# Fitting an antibody Fv to a Haplochromini V-set domain

A threonine in a loop of the target lay where VH and VL met, touched by both chains of the starting antibody Fv. The target was an immunoglobulin V-set domain-containing protein from Haplochromini. All structures and binding effects described here were predicted by computation, and none was measured at the bench.

Target sequence: MQLFVLRCVTSAVGVIHVTGYVGSIVKVSCSYDEGYESYEKYLCKNNCGGSDVLITTSESWKNKYRINDDKTARIFTTTISDLHSEDAGKYWCGVTITGKDIYTEVELKLVPGKQGLPKNEL

Starting Fv: VH: QVQLVQSGAEVKKPGASVKVSCKASGYTDGLHKDEWVRQAPRQGLEWMGEISSLSNITRLNQKFKDRVTMTRDTSTSTVYMELSSLRSEDTAVYYCARRNAMSDETYWGQGTLVTVSS VL: DIVMTQTPLSLSVTPGQPASISCRSSQSLLFSDGYTWFYWYLHKPGQPPQLLIYEVSNRASGVPDRFSGSGSGTDFTLKISRVEAEDVGVYYCMQYHNDQGTFGGGTKVEIK

The predicted pose of the binder on its target:
Amino acid sequence: MQLFVLRCVTSAVGVIHVTGYVGSIVKVSCSYDEGYESYEKYLCKNNCGGSDVLITTSESWKNKYRINDDKTARIFTTTISDLHSEDAGKYWCGVTITGKDIYTEVELKLVPGKQGLPKNEL
Amino acid sequence: QVQLVQSGAEVKKPGASVKVSCKASGYTDGLHKDEWVRQAPRQGLEWMGEISSLSNITRLNQKFKDRVTMTRDTSTSTVYMELSSLRSEDTAVYYCARRNAMSDETYWGQGTLVTVSS
Amino acid sequence: DIVMTQTPLSLSVTPGQPASISCRSSQSLLFSDGYTWFYWYLHKPGQPPQLLIYEVSNRASGVPDRFSGSGSGTDFTLKISRVEAEDVGVYYCMQYHNDQGTFGGGTKVEIK
């Protein structure tokens, strides 16, 4: 099994798979290498079109998205609340650098909600 | 298709500033970087820097860092490069380019001749 | 800063014959996972530059397969398997590293 290295990919090397429940919350966590702590990070959907940028680390909260960059662990996490079926699909975690960005493909799969589950368990 | 149209040629005196514009038209979906590259007469290409569509973050060639400013006006789909404290060696054709932040798709402007002479 | 040195400075090629251009960086462009932000451009008279090869060896969209790139670390090569008249121009290597971009000095390719 090859090690997944997020920092140097110019296209996704390995896909992050995340499962969420309709009506609930999911967290998408993406790691980055040392040296990119001060760089802007983002989550976008589909092909990262202009309207597909969901949130950046310059914003703590936007619509149903929240983003946090833990610079000690070098992991940034986007929280997506109130999941609907149309939220399923392809996403990209990105770090903006000179030239081509560093990015990782994320696949968000949604399953029907389980009654009684606390939102924070996802 | 995407088209980048730059402002016209300029003649400047040493010590002045020049601001070159690059207006994008057509469909320009996606996160992108707008880069500036110049070529002096009988010289090679020289990278001047870039500005990101994400948050106006700029990354500038250290050679020009104190003299170059790059800005965006999203309402007119226009990016600008301003070079201050002009010298005769700044005489060059200045190109803008738009690179998709996640692919190799790149579009170029037609170039703008800036002449610096006393 | 990284210096990019191209050889030869100019190249005169019989049509249909191969051409080879070398680019050497002053320090390794290899990242720990083997990726390298290294590019080849063609600048034809009267036109803006054109991206030929990205990430060392990948042809840009619309670039003929007679163009190929290779190399690693500090040494990179662009090959044109059969030079055609439209290939005339100045070829530049280029890299991004540590928030800086750098072009090589260029290699002029002509038909003899």

Numbering runs sequentially along each chain and follows no antibody scheme. Binder residues are marked VH or VL, and all others belong to the target. Each variant was built on and compared with the template, the best design up to that point.

## Around the T96–I102 stretch

Variant 1, VH S52->Y / VL W37->F, was predicted to impair binding. In CDR-H2, the serine had only grazed target T96, whereas the tyrosine rested against it and hydrogen-bonded to D101. However, VH L54 lost its own contact with T96. In CDR-L1, the tryptophan had covered I97 and I102, and the smaller phenylalanine reached only I97. The lost packing may have outweighed the new hydrogen bond, and the starting design remained the template.

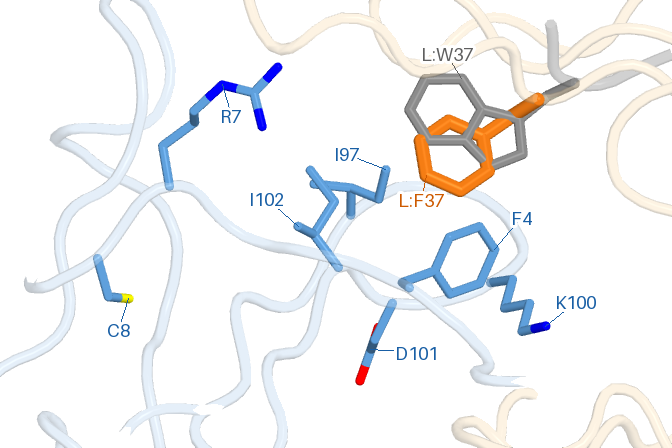
VL W37->F near target I97, K100 and I102, with the old side chain in gray, the new one in orange and target residues in blue. Dashes in these pictures mark polar contacts in a single prediction; only those that persist from model to model count as bonds in the text.

Variant 2, VL Y96->L / VL N98->G, was favored by the calculation. Both positions lay in CDR-L3. The tyrosine had touched target T98 and G99, and the leucine kept the T98 contact. The asparagine had no lasting partner, but the glycine backbone hydrogen-bonded to T98, perhaps because smaller residues let the main chain approach. VH K33 and VH A101 gained packing against G99 and D101, respectively, while VL D99 lost its contacts with Y39 and VH L54 left E40. Both mutations were carried forward.

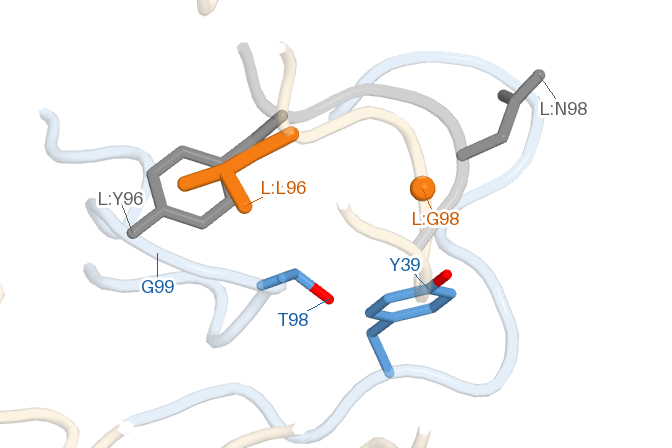
VL Y96->L / VL N98->G beside target Y39, T98 and G99.

## The VH loops and the CDR-L1 edge

Variant 3, VH L31->P / VH S55->R / VH A101->I / VL D33->E, was computed to be strongly unfavorable. No reliable bound arrangement emerged, so only the old contacts offered clues. VH L31 in CDR-H1 had leaned on Y42 and V53 and made a backbone hydrogen bond with C48, while VH A101 in CDR-H3 had paired with the D101 backbone. VH S55 had hydrogen-bonded to E40, and VL D33 had sat against the like-charged target D33. Proline lacks an amide hydrogen and isoleucine is bulky near the main chain, so either could have upset backbone pairing. Nothing was kept.

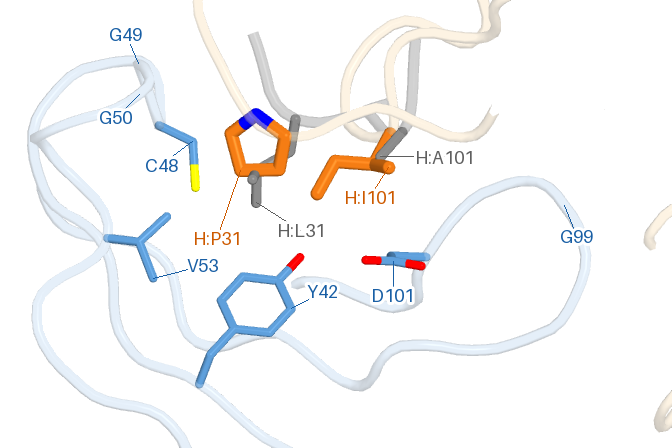
VH L31->P / VH A101->I with target Y42, C48, V53 and D101.

Variant 4, VH S55->K / VH D104->N, was predicted to stabilize the complex. In CDR-H2, the serine's hydrogen bond to E40 gave way to a salt bridge between the longer lysine and E59. In CDR-H3, the asparagine lay against K100 just as the aspartate had. VH A101 lost its packing with D101. The new charge pair seemed the likelier source of the gain, though it was not tested alone. This variant became the template.

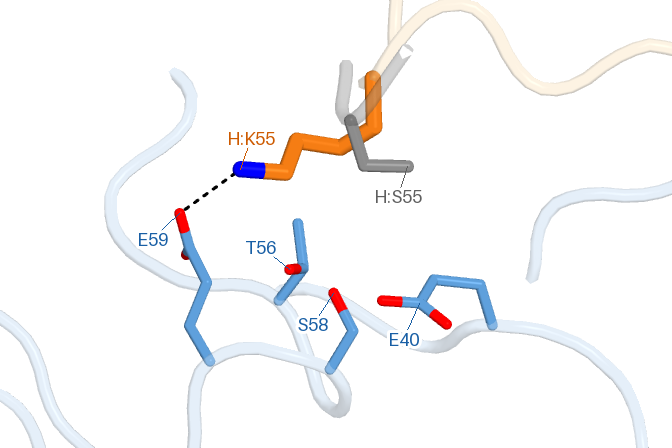
VH S55->K among target E40, T56, S58 and E59.

The calculation strongly disfavored variant 5, VH K33->R / VL G34->P. The CDR-H1 lysine had hydrogen-bonded to the I97 and G99 backbones, packed against G99 and formed a salt bridge with D101. Arginine kept the polar links and added one to T96, but lost the packing. In CDR-L1, the glycine had brushed V9, and the proline found no regular partner. Contacts also disappeared between VH R59 and the I97 backbone, VL W37 and I102, and VL H97 and Y36. A bulkier cation or a stiffened CDR-L1 might have shifted the fit. The template stood.

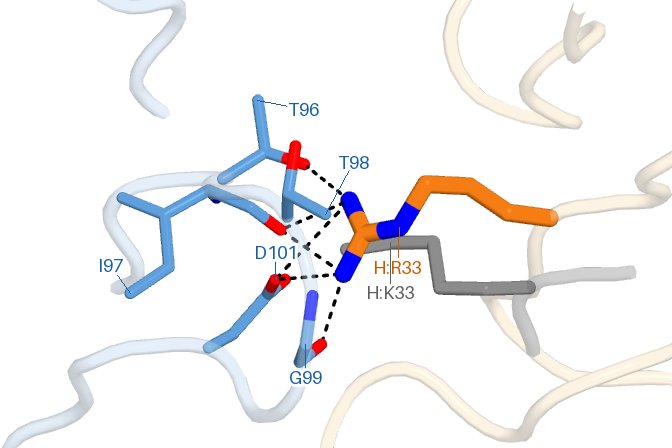
VH K33->R next to target T96, I97, G99 and D101.

Variant 6, VH D29->H / VL D33->F, left predicted binding about the same. The CDR-H1 aspartate had accepted hydrogen bonds from the G50 and S51 backbones, while histidine merely skimmed N47. The VL phenylalanine traded contacts with target D33 and Y36 for one with S11. VH L31 gained C48, VH K55 gained T56 and VL S32 hydrogen-bonded to target D33, but VL packing against I102 and Y36 was lost. Gains and losses apparently balanced, and neither mutation was retained.

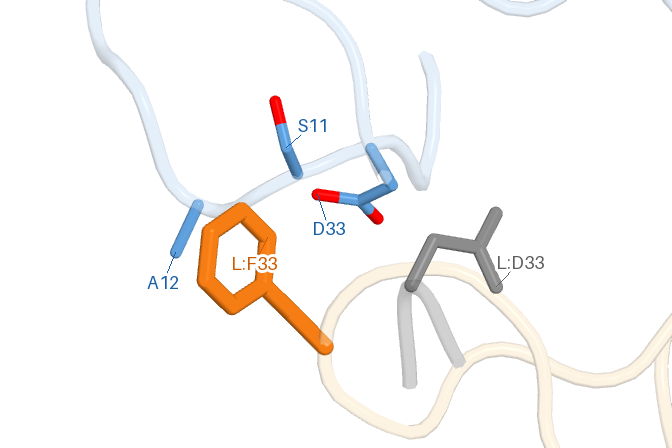
VL D33->F near target S11, A12 and D33, with the old binder laid onto the new pose.

## The CDR3 loops at T98 and G99

Variant 7, VH R99->N / VL L96->G, was predicted to destabilize the complex severely. The CDR-H3 arginine had rested on G99, and in this template the CDR-L3 leucine had covered both T98 and G99. Asparagine made no lasting contact, glycine hardly reached T98, and VH N104 came away from K100. Shortening both side chains probably left the target loop poorly supported. The pair was discarded.

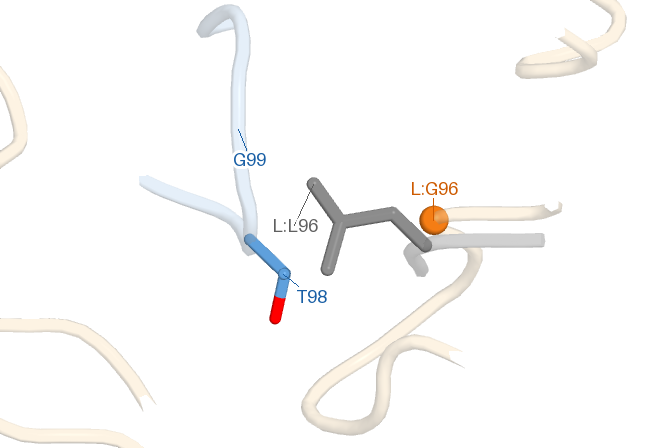
VL L96->G facing target T98 and G99.

## CDR-L1 and the surfaces flanking the loop

Variant 8, VH G30->T / VH S52->A / VL D33->N / VL Y35->E, was predicted to improve binding. The VL tyrosine had made no consistent contact, whereas its glutamate replacement formed a salt bridge with K100. The VL aspartate had touched target D33 and Y36, while the neutral asparagine lay loosely near V13 and I102. The VH threonine grazed G49 and G50 as glycine had, and the alanine gave up a faint touch on T96.

Elsewhere, VH L31 gained G50, VL F31 gained I97 and the VL S32 backbone bonded to target D33, while some packing against T56, I102 and Y36 was lost. Removing an acid beside an aspartate and placing one beside a lysine plausibly improved the charge match, although no mutation was isolated. All four entered the template.

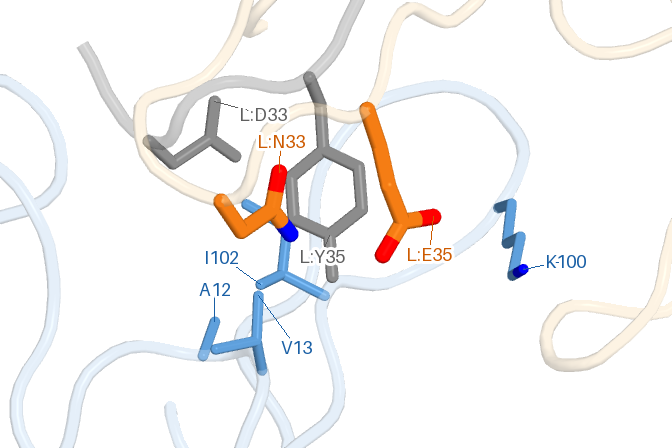
VL D33->N / VL Y35->E near target V13, K100 and I102, with the old binder superimposed on the new pose.

Variant 9, VH M102->D / VL F31->I, was computed to be unfavorable. The CDR-H3 methionine had nestled against C48, W92 and Y103, a largely nonpolar patch that the short, charged aspartate did not engage. The VL phenylalanine had touched Y36 and I97, whereas isoleucine met I102. VL picked up some packing, but VH E50 and VH R59 lost hydrogen bonds to the target loop's backbone. Uncovering the nonpolar patch was a likely cost, and the template was unchanged.

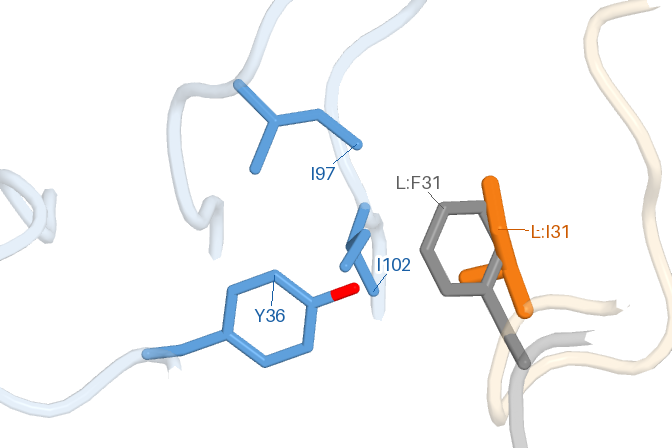
VL F31->I with target Y36, I97 and I102.

For variant 10, VL F31->R / VL G98->P, the calculation showed no clear difference. Proline preserved the main-chain hydrogen bond with T98 and set its ring against Y36, Y39 and I97. Arginine only brushed Y36, giving up the phenylalanine's packing. VL W37 regained I102, but K100 lost both its salt bridge to VL E35 and its backbone bond to VL W37. The added nonpolar contact may have offset these losses. The variant was not adopted.

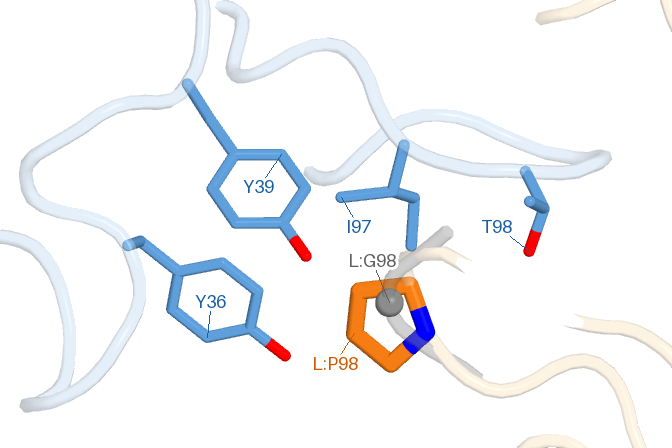
VL G98->P beside target Y36, Y39, I97 and T98.

## The Y42–V53 face and the K100 side

A large impairment of binding was predicted for variant 11, VH D29->T / VH L54->Y / VH M102->E / VL G98->L. The Fv could not be placed on the target with confidence. In the template, VH D29 had held G49–S51, VH L54 had touched Y42, V53 and T96, VH M102 had covered the W92 patch, and VL G98 had bonded to T98. With so much altered at once, the cause could not be assigned, and the set was dropped.

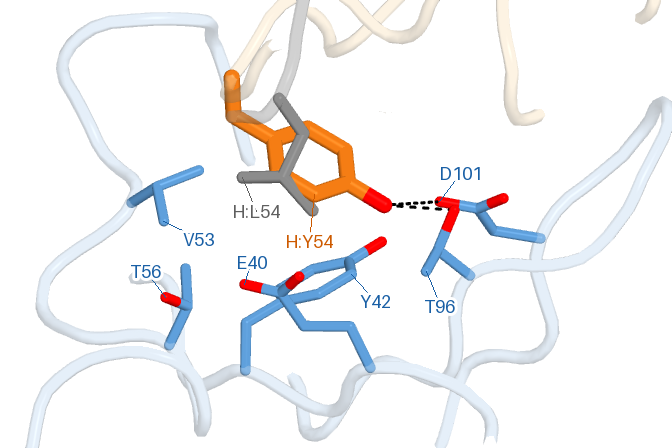
VH L54->Y amid target Y42, V53, T56 and T96.

Variant 12, VL F31->L / VL W37->F, was computed to be roughly neutral. Leucine contacted I102 in place of Y36 and I97. The new phenylalanine kept I97 and reached I102, but lost the tryptophan's packing with K100 and, lacking an indole NH, its hydrogen bond to that backbone. VL E55 gained packing against K100. This nonpolar edge seemed to tolerate some reshuffling, and the template stayed as it was.

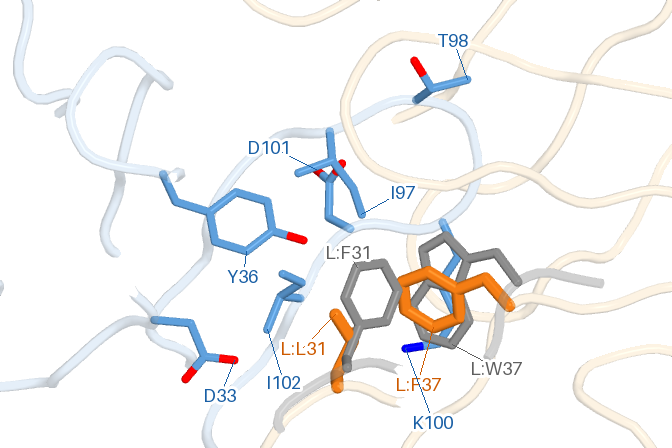
VL F31->L / VL W37->F near target Y36, I97, K100 and I102.

Variant 13, VH D29->Y / VL N33->I, was heavily disfavored by the calculation. The aspartate had hydrogen-bonded to G50 and S51 at the start of a short helical turn, a setting that often suits a carboxylate. Tyrosine kept none of those contacts, although VH T30 took up G50. The VL isoleucine remained as peripheral as the asparagine, yet VL F31 lost I97 and VL E35 lost its salt bridge. Because histidine at VH 29 had been tolerated in variant 6, losing the aspartate may not have been the whole explanation. Neither mutation was kept.

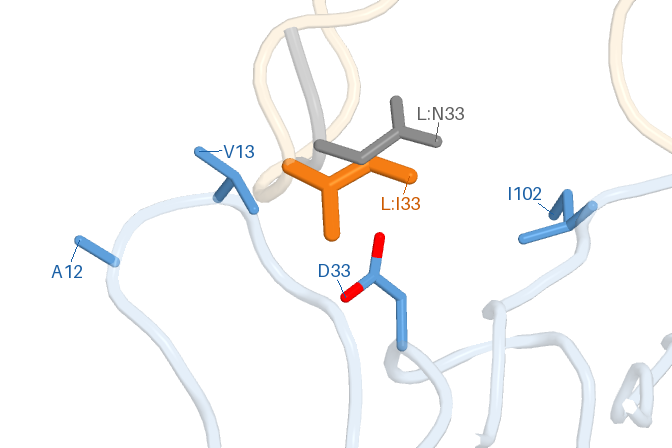
VL N33->I with target A12, V13, D33 and I102.

Variant 14, VH L54->Y / VL E55->Y, was predicted to destabilize the complex greatly. The VH tyrosine kept Y42 and T96 and added hydrogen bonds to T96 and D101, but lost V53. In CDR-L2, tyrosine replaced a salt bridge to K100 with simple packing. VH L31 left G50, and VH R59 and VL W37 lost their bonds to the I97 and K100 backbones. The missing charge pair, crowding by the larger rings, or both could have been responsible. The template was retained.

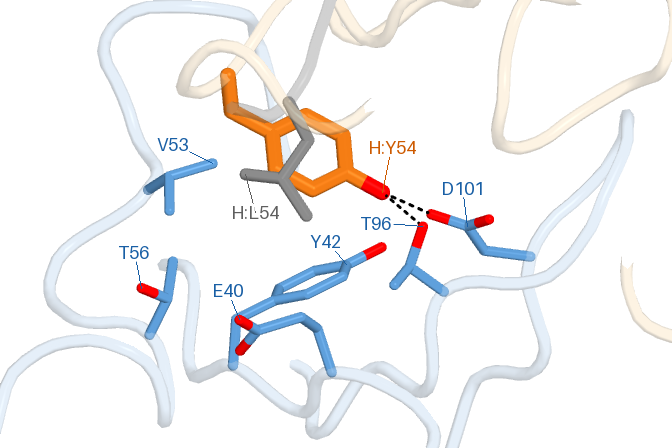
VH L54->Y beside target Y42, V53, T96 and D101.

## The whole interface

The best design was variant 8, which had a confidently modelled interface and was predicted to bind far better than the start. It carried VH G30->T / VH S52->A / VH S55->K / VH D104->N and VL D33->N / VL Y35->E / VL Y96->L / VL N98->G.

Final Fv: VH: QVQLVQSGAEVKKPGASVKVSCKASGYTDTLHKDEWVRQAPRQGLEWMGEIASLKNITRLNQKFKDRVTMTRDTSTSTVYMELSSLRSEDTAVYYCARRNAMSNETYWGQGTLVTVSS VL: DIVMTQTPLSLSVTPGQPASISCRSSQSLLFSNGETWFYWYLHKPGQPPQLLIYEVSNRASGVPDRFSGSGSGTDFTLKISRVEAEDVGVYYCMQLHGDQGTFGGGTKVEIK

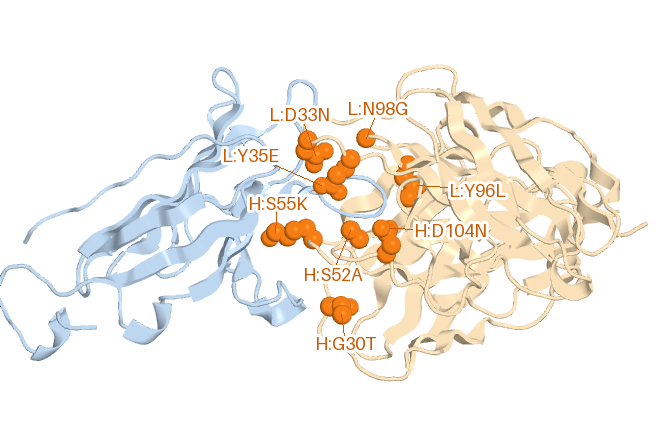
The final complex, with the target in pale blue, the binder in pale orange and side chains that differ from the start as orange spheres.

Since mutations always came in groups, preferences at single positions remained inferences. The predictions favored a binder that enclosed target T96–D101. VH K33, VH E50, VH R59 and VH A101 hydrogen-bonded to its backbone, while VH W47, VH R99, VL W37 and VL L96 supplied packing. Glycine or proline at VL 98 allowed a main-chain bond to T98.

Around that core, the favored designs matched charges, with VH lysines at 33 and 55 facing D101 and E59, and VL glutamates at 35 and 55 facing K100. They kept leucines at VH 31 and 54 against Y42 and V53, methionine at VH 102 on the W92 patch, and aspartate at VH 29 beside G50 and S51. The calculation disfavored combinations that put an acid at VH 102, added tyrosine at VH 29, 52 or 54, placed proline at VH 31 or VL 34, removed the charge at VL 55, or shortened VH 99 and VL 96 together.